The target was a bacterial protein containing a 2Fe-2S ferredoxin-type domain. Its site combined an acidic helical stretch, bearing exposed methionine and leucine side chains, with neighboring loops and the C-terminal tail.

Target sequence: MTMVTFISADGENRLEVDAPAGAVLLEVAQAAGQPLEGTCEGQMACSTCHVIVDAADFDRLPRASEDEEDMLDLAAAATRTSRLACQIILSEQLDALTVRIPGEFNNMQGM

The starting design was an 86-residue minibinder with this sequence: GPSLREARRNVIYYSFMIDESKDLIRKAKKKIKIASGKALKRKKKLLRKIIAHKKKMIRQYKIWKKILKKKEAEHGGGGHHHHNHN

The predicted pose of the binder on its target:
């Protein structure tokens, strides 16, 4: 089991859920009601599942594939610890994972 | 069936997704221009995927535009009533 913590874009809300090994982070987020799109259904044809991984956890994940790096290289607002949630599969060795969901569109502010 | 508000939201959403896809395509073409070897093949594959996704967003946009036009005709496009039949 991995304890996954989702932090909202403004940092004001956090949600912790337990997820089993083999779970895909995008699916965990969606099941937990998080506002994380996956419009391209994991095909890496969009960046709508972009998350920012906590710096303490980033190096504990398997490195992003070259395909993921190529999409992240095109994504607006990507950071050093950015990943695509559709590409993160929780491992048995990962006891905790904290990610921030970058600015979802606020109707007046997120433009 | 979908509400008027839902139809409006979806038209806006898919319009935004089309614009995002256009930006990704522009950036991907720039990366292709300076790539070689295996990286070039990989980046061309990515561009193809983004283009296909944009086409899906355009199809959804057209569907929801048609739905919205129908819903506006039902709820807002003819929203006054004449009570005088003198």
């Amino acid at each position: 089991m991995t304890m996954v913590t989702f932090i909202s874009a403004d940092g004001e809300n956090r949600l912790e859920v337990d997820a089993p090994a083999g779970a895909v982070l995008l699916e965990v987020a969606q099941a937990a009601g998080q506002p994380l799109e996956g419009t391209c259904e994991g095909q890496m044809a969009c960046s709508t599942c972009h998350v920012i991984v906590d710096a303490a956890d980033f190096d504990r994940l398997p490195r992003a594939s070259e395909d993921e790096e190529d999409m992240l290289d095109l994504a607006a607002a990507a950071t050093r610890t950015s990943r695509l949630a559709c590409q993160i599969i929780l491992s048995e060795q990962l006891d905790a994972l904290t990610v921030r969901i970058p600015g979802e569109f606020n109707n007046m502010q997120g433009m | 069936g979908p509400s008027l508000r839902e139809a409006r939201r979806n038209v806006i959403y898919y319009s935004f997704m089309i614009d995002e896809s256009k930006d990704l395509i522009r950036k991907a073409k720039k990366k292709i221009k300076i790539a070689s070897g295996k990286a070039l093949k990989r980046k061309k594959k990515l561009l193809r995927k983004i283009i296909a996704h944009k086409k899906k967003m355009i199809r959804q946009y057209k569907i929801w535009k048609k739905i919205l036009k129908k819903k506006e005709a039902e709820h807002g496009g003819g929203g006054h009533h004449h009570h005088n039949h003198n």

Every structure and binding outcome described here came from computation, and none was measured.

At the start, binder helix 1 ran from target Glu37 and Thr39, reached by Tyr13, to target Asp73 and Leu74, reached by Lys31. On binder helix 2, Arg42 formed salt bridges with target Glu66 and Asp70, and Lys43 also paired with Asp70. Binder Leu24, Leu46 and Ile50 gathered around target Met71. Each design was built on the best one so far, called the template.

## Design 1: M17F/H53F/M57K

With M17F/H53F/M57K in place, predicted binding was about the same as for the starting template. On helix 1, Phe17 kept the methionine's contact with target Thr48 and exchanged Thr39 for Glu37 and Phe105. On helix 2, Phe53 lay against target Thr39, Cys40 and Ala45, as the histidine had, and also reached Cys46. Lys57 hydrogen-bonded to target Thr39 where methionine had packed. The added aromatic contacts brought no net benefit in this combination, and the template was kept.

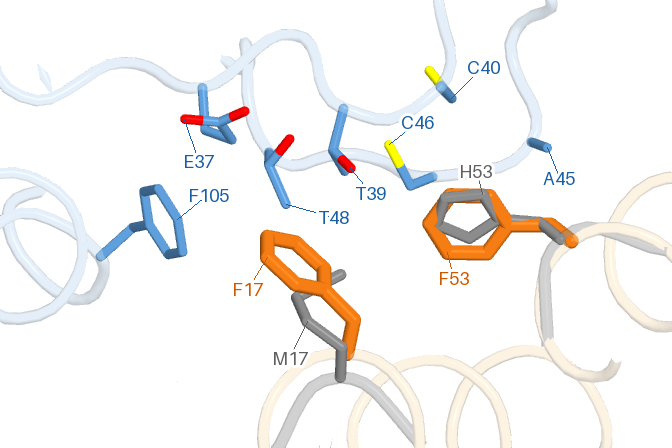
H53F and M17F near target Glu37, Thr39, Cys46 and Phe105, with old side chains in gray, new ones in orange and target residues in blue. In every panel, a dashed line is a polar contact in that particular model; only those that persist from model to model count as bonds in the text.

## Design 2: Y13M/K44Q

The predicted effect of Y13M/K44Q on binding was favorable. On helix 1, Tyr13 had hydrogen-bonded to target Glu37 and Thr39, whereas Met13 rested against Glu37 and Phe105. Position 44 on helix 2 made no lasting target contact as either residue. A flexible, nonpolar side chain may have suited the surface beside Phe105, but the pairing left the credit unassigned. This design became the template.

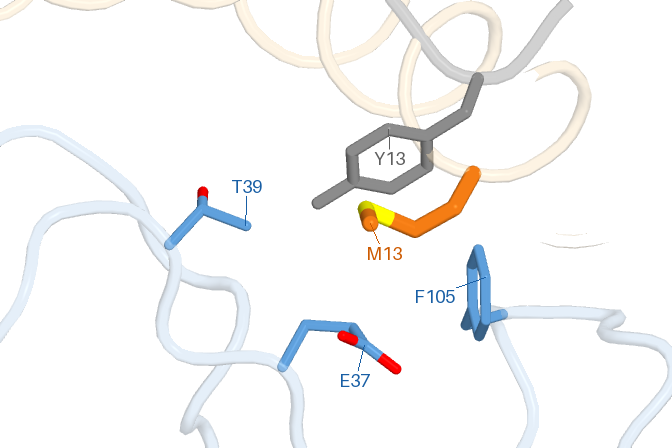
Y13M beside target Glu37, Thr39 and Phe105.

## Design 3: I12R/L24H/K45R

Computed against the template, I12R/L24H/K45R came out positive for binding. On helix 1, Ile12 had touched target Met108, while Arg12 lay along Met111 and hydrogen-bonded to its backbone. His24 retained the leucine's packing against target Met71 and Leu74. On helix 2, Arg45 grazed target Asp67, where the lysine had made no stable contact.

Elsewhere, binder Ala28 gained packing against target Leu74 as Lys31 lost it, and binder Arg5 and His53 lost contact with target Met111 and Ala45, respectively. The gain could not be traced to any one substitution, and all three were carried forward.

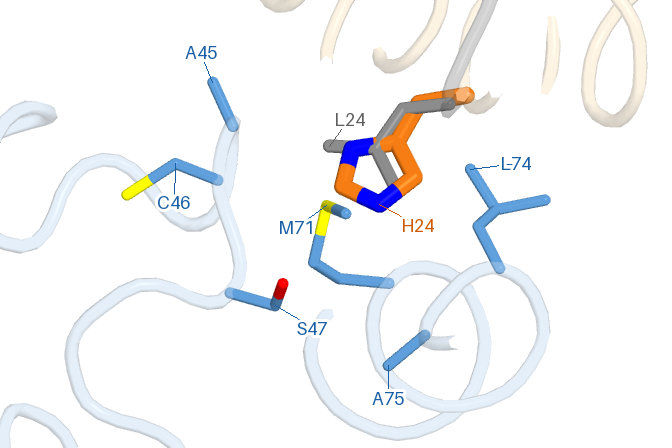
L24H among target Ala45, Ser47, Met71 and Leu74.

## Design 4: R42E

R42E was expected to weaken binding greatly. Arg42 on helix 2 had lain across target Glu66, Asp67 and Asp70, forming salt bridges with Glu66 and Asp70. Glu42 held no persistent contact with the target. Reversing the charge probably replaced attraction to this acidic cluster with repulsion, and the substitution was dropped.

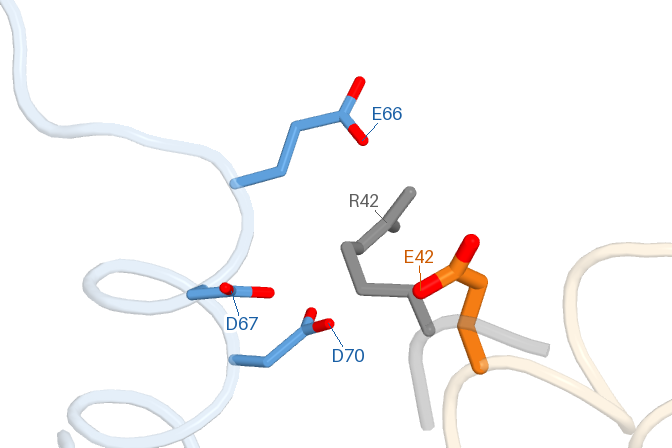
R42E with target Glu66, Asp67 and Asp70.

## Design 5: M13Y/H75N

Judged against the template, M13Y/H75N conferred essentially no change in predicted binding. Met13 had contacted target Glu37 and Met111 in this template. The restored tyrosine packed against Glu37 and Phe105 and hydrogen-bonded to Thr39, while binder Met17 lost its contacts with Glu37 and Thr39. Binder position 75, late in helix 2, stayed off the interface.

Tyrosine thus seemed about as suitable as methionine here, which cautioned against crediting Design 2 to Y13M alone. The template was unchanged.

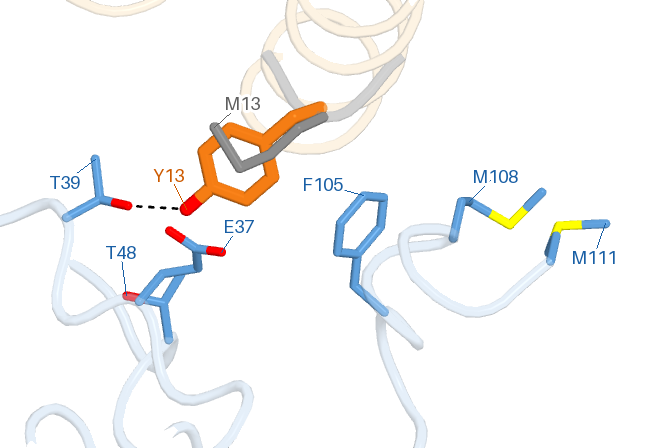
M13Y near target Glu37, Thr39, Phe105 and Met111.

## Design 6: H82A/H83D

With H82A/H83D, the modelled binder held the target about as firmly as the template did. Both positions lay in the binder's C-terminal loop and had no regular target contact before or after, which probably explained the indifference. Neither substitution was kept.

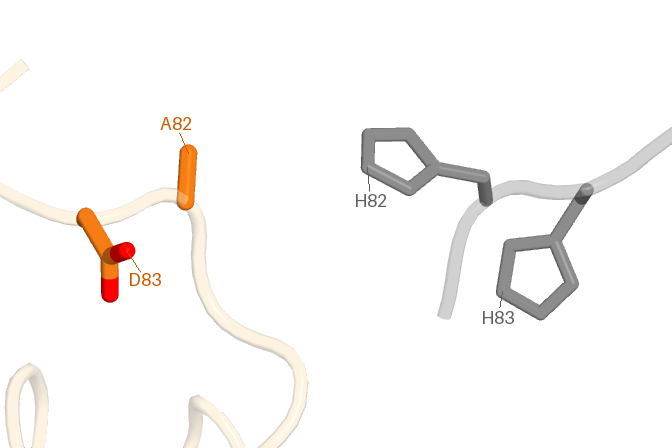
H82A and H83D, with the old binder overlaid on the new pose and no target residue near enough to show.

## Design 7: M17K/R45Q/L46H

With M17K/R45Q/L46H in place, predicted binding was weaker than for the template. Lys17 traded the methionine's packing against target Glu37, Thr39 and Thr48 for a salt bridge to Glu37, while binder Arg9 lost its own bridge to that residue. Gln45 gave up a glancing contact with target Asp67. On helix 2, His46 kept the leucine's contacts with target Asp70 and Met71, reached Leu74 and hydrogen-bonded to the Met44 backbone.

The new salt bridge may merely have displaced an existing one, and partly burying a polar histidine may have carried a cost. The effects could not be separated, and the design was set aside.

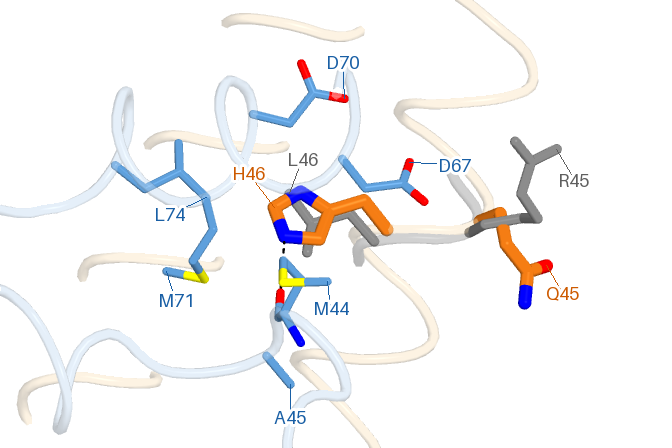
L46H and R45Q near target Met44, Asp67, Asp70, Met71 and Leu74.

## Design 8: L46E

The computed effect of L46E on binding was strongly detrimental. Leu46 had nestled against target Asp70 and Met71, but the variant could not be placed reliably on the target, so its contacts were unknown. A carboxylate here would plausibly be repelled by Asp70 and make a poor partner for nonpolar Met71. Leu46 was retained.

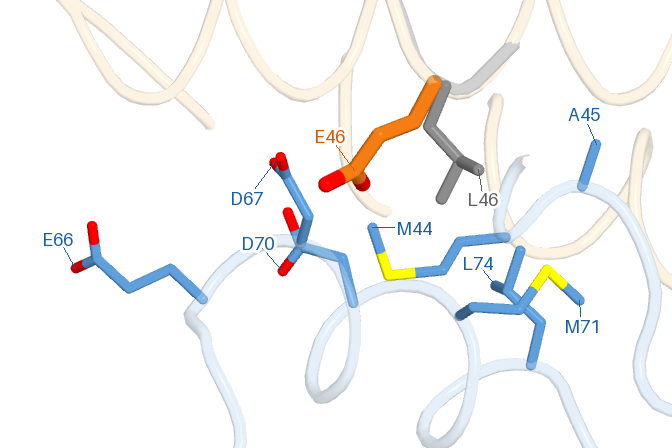
L46E overlaid on the earlier design's pose, near target Asp67, Asp70, Met71 and Leu74.

## Design 9: K31E

Computed against the template, K31E was negative for binding. Lys31 on helix 1 had only brushed target Asp73 and Leu74, and Glu31 kept just the faint contact with Leu74. So little direct contact was lost that charge offered the likelier explanation: electrostatic forces act beyond touching distance, and an acid now sat near Asp73. The lysine stayed.

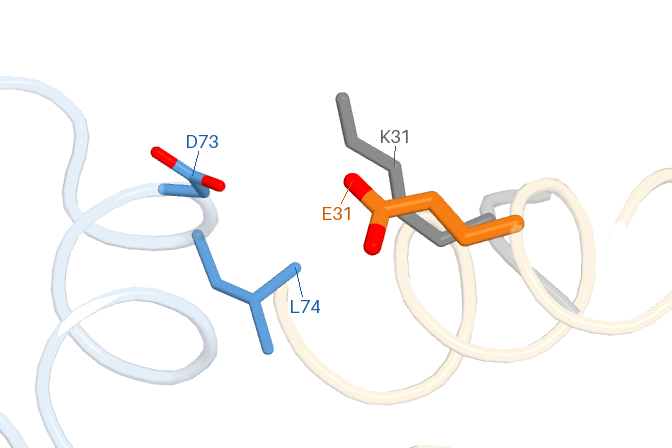
K31E beside target Asp73 and Leu74.

## Design 10: R42H

R42H was expected to weaken binding by a wide margin. His42 still packed against target Glu66 and Asp67 and made hydrogen bonds to Asp67 and Asp70, but the arginine's salt bridges were gone. Binder Phe16 also lost contact with target Phe105. Hydrogen bonds from a shorter, mostly neutral side chain apparently could not replace ion pairs, and the template was kept.

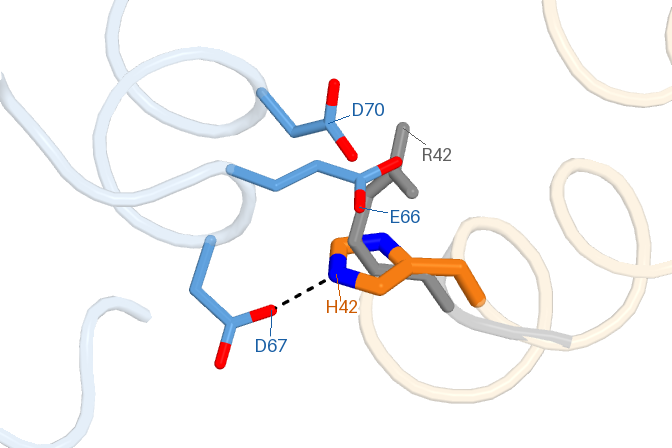
R42H facing target Glu66, Asp67 and Asp70.

## Design 11: R42V/I50T

Judged against the template, R42V/I50T conferred greatly diminished binding in the prediction. Val42 touched only target Glu66 and could form no salt bridge. Further along helix 2, Ile50 had packed against target Ala45, whereas Thr50 merely skimmed Leu74. Losing the arginine probably contributed, as in Designs 4 and 10, but the share due to I50T was unresolved. Neither substitution was adopted.

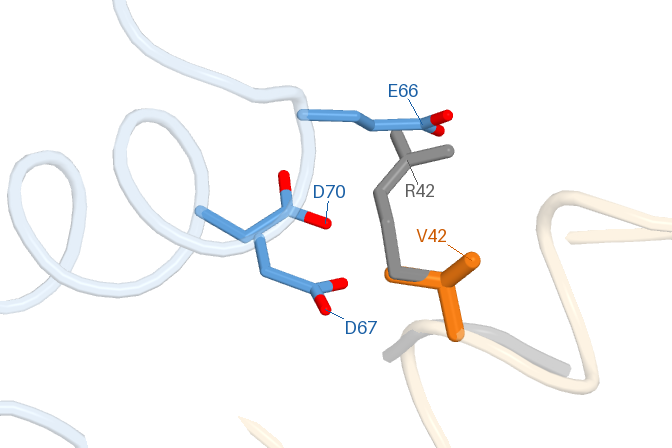
R42V alongside target Glu66, Asp67 and Asp70.

## Design 12: R9W/K49H

With R9W/K49H, the binder was predicted to hold the target less firmly. Arg9 on helix 1 had formed a salt bridge with target Glu37 and touched Met111. Trp9 instead spread over target Phe105, Met108 and Met111 and hydrogen-bonded to the Met108 backbone. Position 49 on helix 2 remained in marginal contact with target Gln43 and Ala45.

Extra packing against a possibly mobile tail may not have repaid the lost salt bridge. Both substitutions also removed positive charge from a binder facing an acidic target. The template stood.

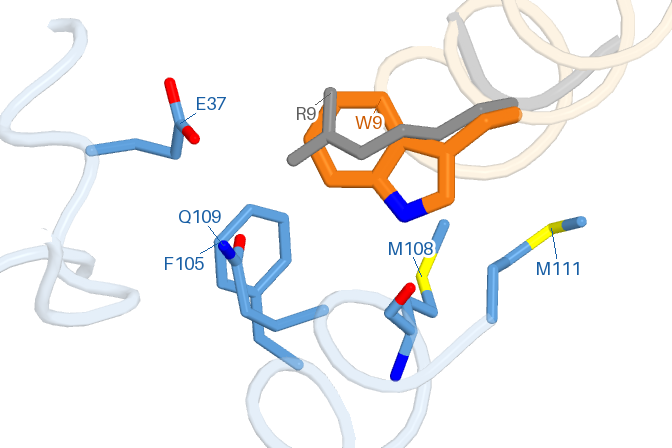
R9W near target Glu37, Phe105, Met108 and Met111.

## Design 13: R12L

With R12L in place, computed binding was about level with the template. Leu12 gave up the arginine's packing and backbone hydrogen bond at target Met111 and only grazed Met108. Binder Glu20 also lost its hydrogen bond to target Ser47. These interactions appeared dispensable, suggesting that the Met111 bond had not been the main source of the gain in Design 3. Arg12 remained in the template.

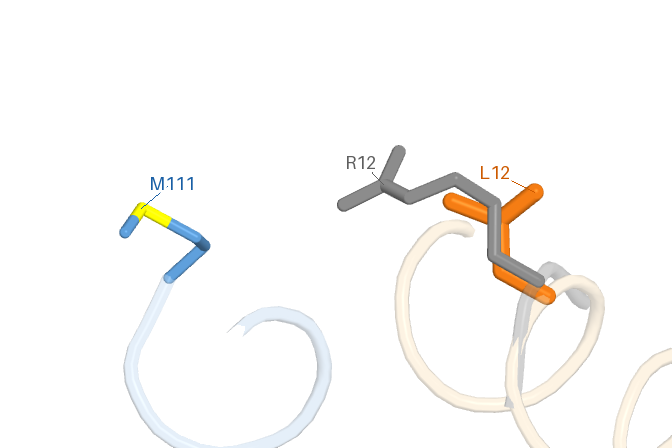
R12L next to target Met111.

## Design 14: M17T

The modelled effect of M17T on binding was favorable. Met17 had packed against target Glu37, Thr39 and Thr48, while the smaller Thr17 only lightly touched Thr39 and Thr48. Binder Met13, one helical turn away, gained contact with target Thr39. Meanwhile, binder Glu20 came close to the like-charged target Glu104, and Arg42 lost its packing against target Asp67.

A small polar residue may have let helix 1 settle more comfortably against these polar loops, though the contacts did not clearly explain the gain. This design became the template.

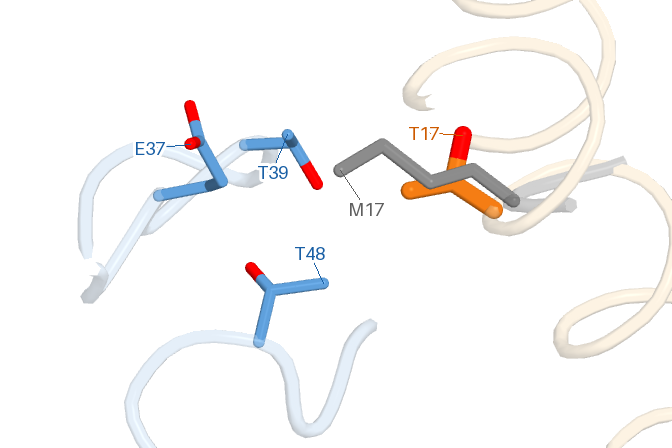
M17T with target Glu37, Thr39 and Thr48.

## Design 15: G78N

Computed against the new template, G78N was flat for binding. At the far end of helix 2, neither glycine nor asparagine engaged the target consistently, so the added side chain presumably had nothing to act on. It was not carried forward.

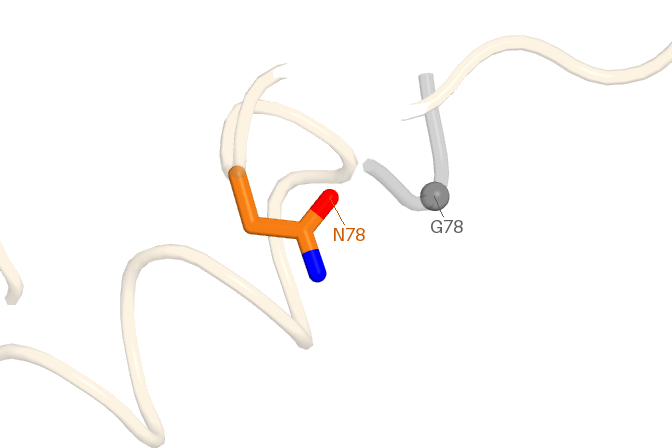
G78N, with the old binder superimposed on the new pose and no target residue within drawing range.

## Design 16: N84D

N84D was expected to leave binding much as it was. This position in the binder's terminal loop had no sustained target contact in either form. As in Design 6, an added negative charge seemed tolerable away from the interface. The template was unchanged.

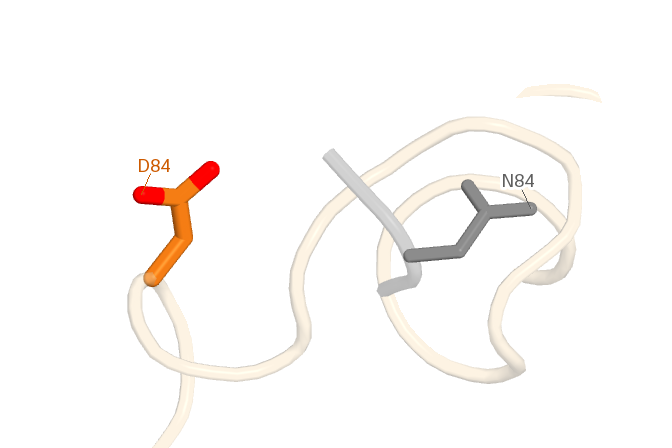
N84D, with the old binder placed on the new pose and no target residue close enough to appear.

## Design 17: R42L

Judged against the template, R42L conferred diminished predicted binding. Leu42 preserved packing against target Glu66 but lost the contact with Asp70 and the salt bridges to both. Leucine could perhaps mimic the arginine's aliphatic stem, but it offered nothing in place of the charged tip. Arg42 was retained.

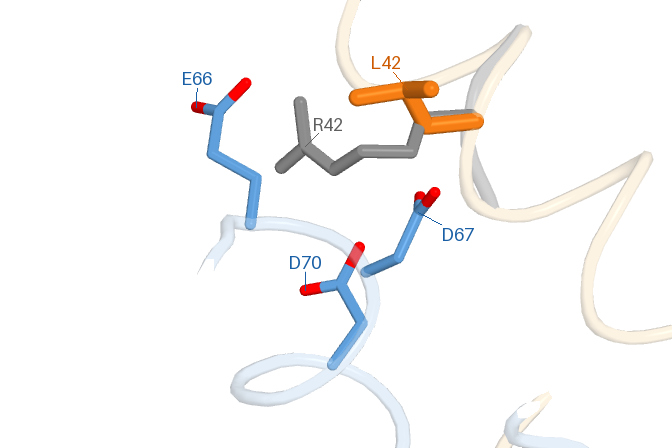
R42L opposite target Glu66, Asp67 and Asp70.

## Design 18: A28F/R42Y/K43N

With A28F/R42Y/K43N, the binder was predicted to hold the target far less firmly. In the template, Ala28 on helix 1 had just reached target Leu74, Arg42 had paired with target Glu66 and Asp70, and Lys43 had paired with Asp70. No dependable bound arrangement emerged for the variant. Removing both positive charges from the acidic patch was a likely cause, although crowding by the bulky Phe28 could not be excluded. The design was discarded.

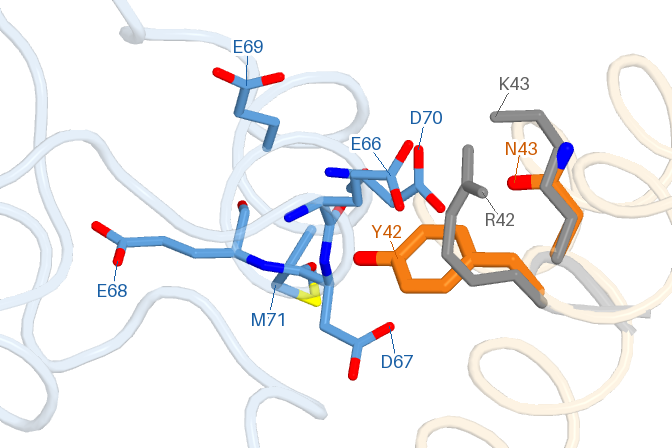
R42Y and K43N overlaid on the earlier design's pose, along target Glu66 to Met71.

## The final design

Design 14 was the best overall, with predicted binding far better than that of the starting design. It carried I12R/Y13M/M17T/L24H/K44Q/K45R, and its interface was modelled with confidence.

Final sequence: GPSLREARRNVRMYSFTIDESKDHIRKAKKKIKIASGKALKRKQRLLRKIIAHKKKMIRQYKIWKKILKKKEAEHGGGGHHHHNHN

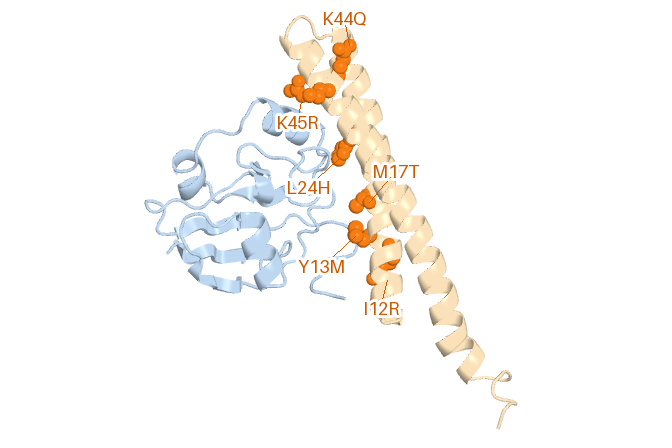
The whole final complex, with the target in pale blue, the binder in pale orange and side chains that differ from the start as orange spheres.

## What the predictions favored

The clearest preference was for positive charge facing the target's acidic helix. Binder position 42 called for arginine, bridging target Glu66 and Asp70: glutamate, histidine and leucine each lowered predicted binding on their own. In the final model, binder Lys43 also paired with target Asp70, and Lys31 with Asp73.

Beside those charges, the favored design packed nonpolar Leu46 and Ile50 against target Met71, with His24 covering Met71 and Leu74. At the target's loops, binder Met13, His53 and Met57 met Thr39, while Met13 and Phe16 met Phe105. Position 13 appeared to accept methionine or tyrosine, and position 17 favored the small, polar threonine over methionine. Position 12 accepted arginine or leucine, and the substitutions near the binder's C-terminus made little difference.

The predictions argued against acidic residues at binder positions 31, 42 and 46, and against giving up the salt bridges of Arg42 for neutral hydrogen bonds or nonpolar packing.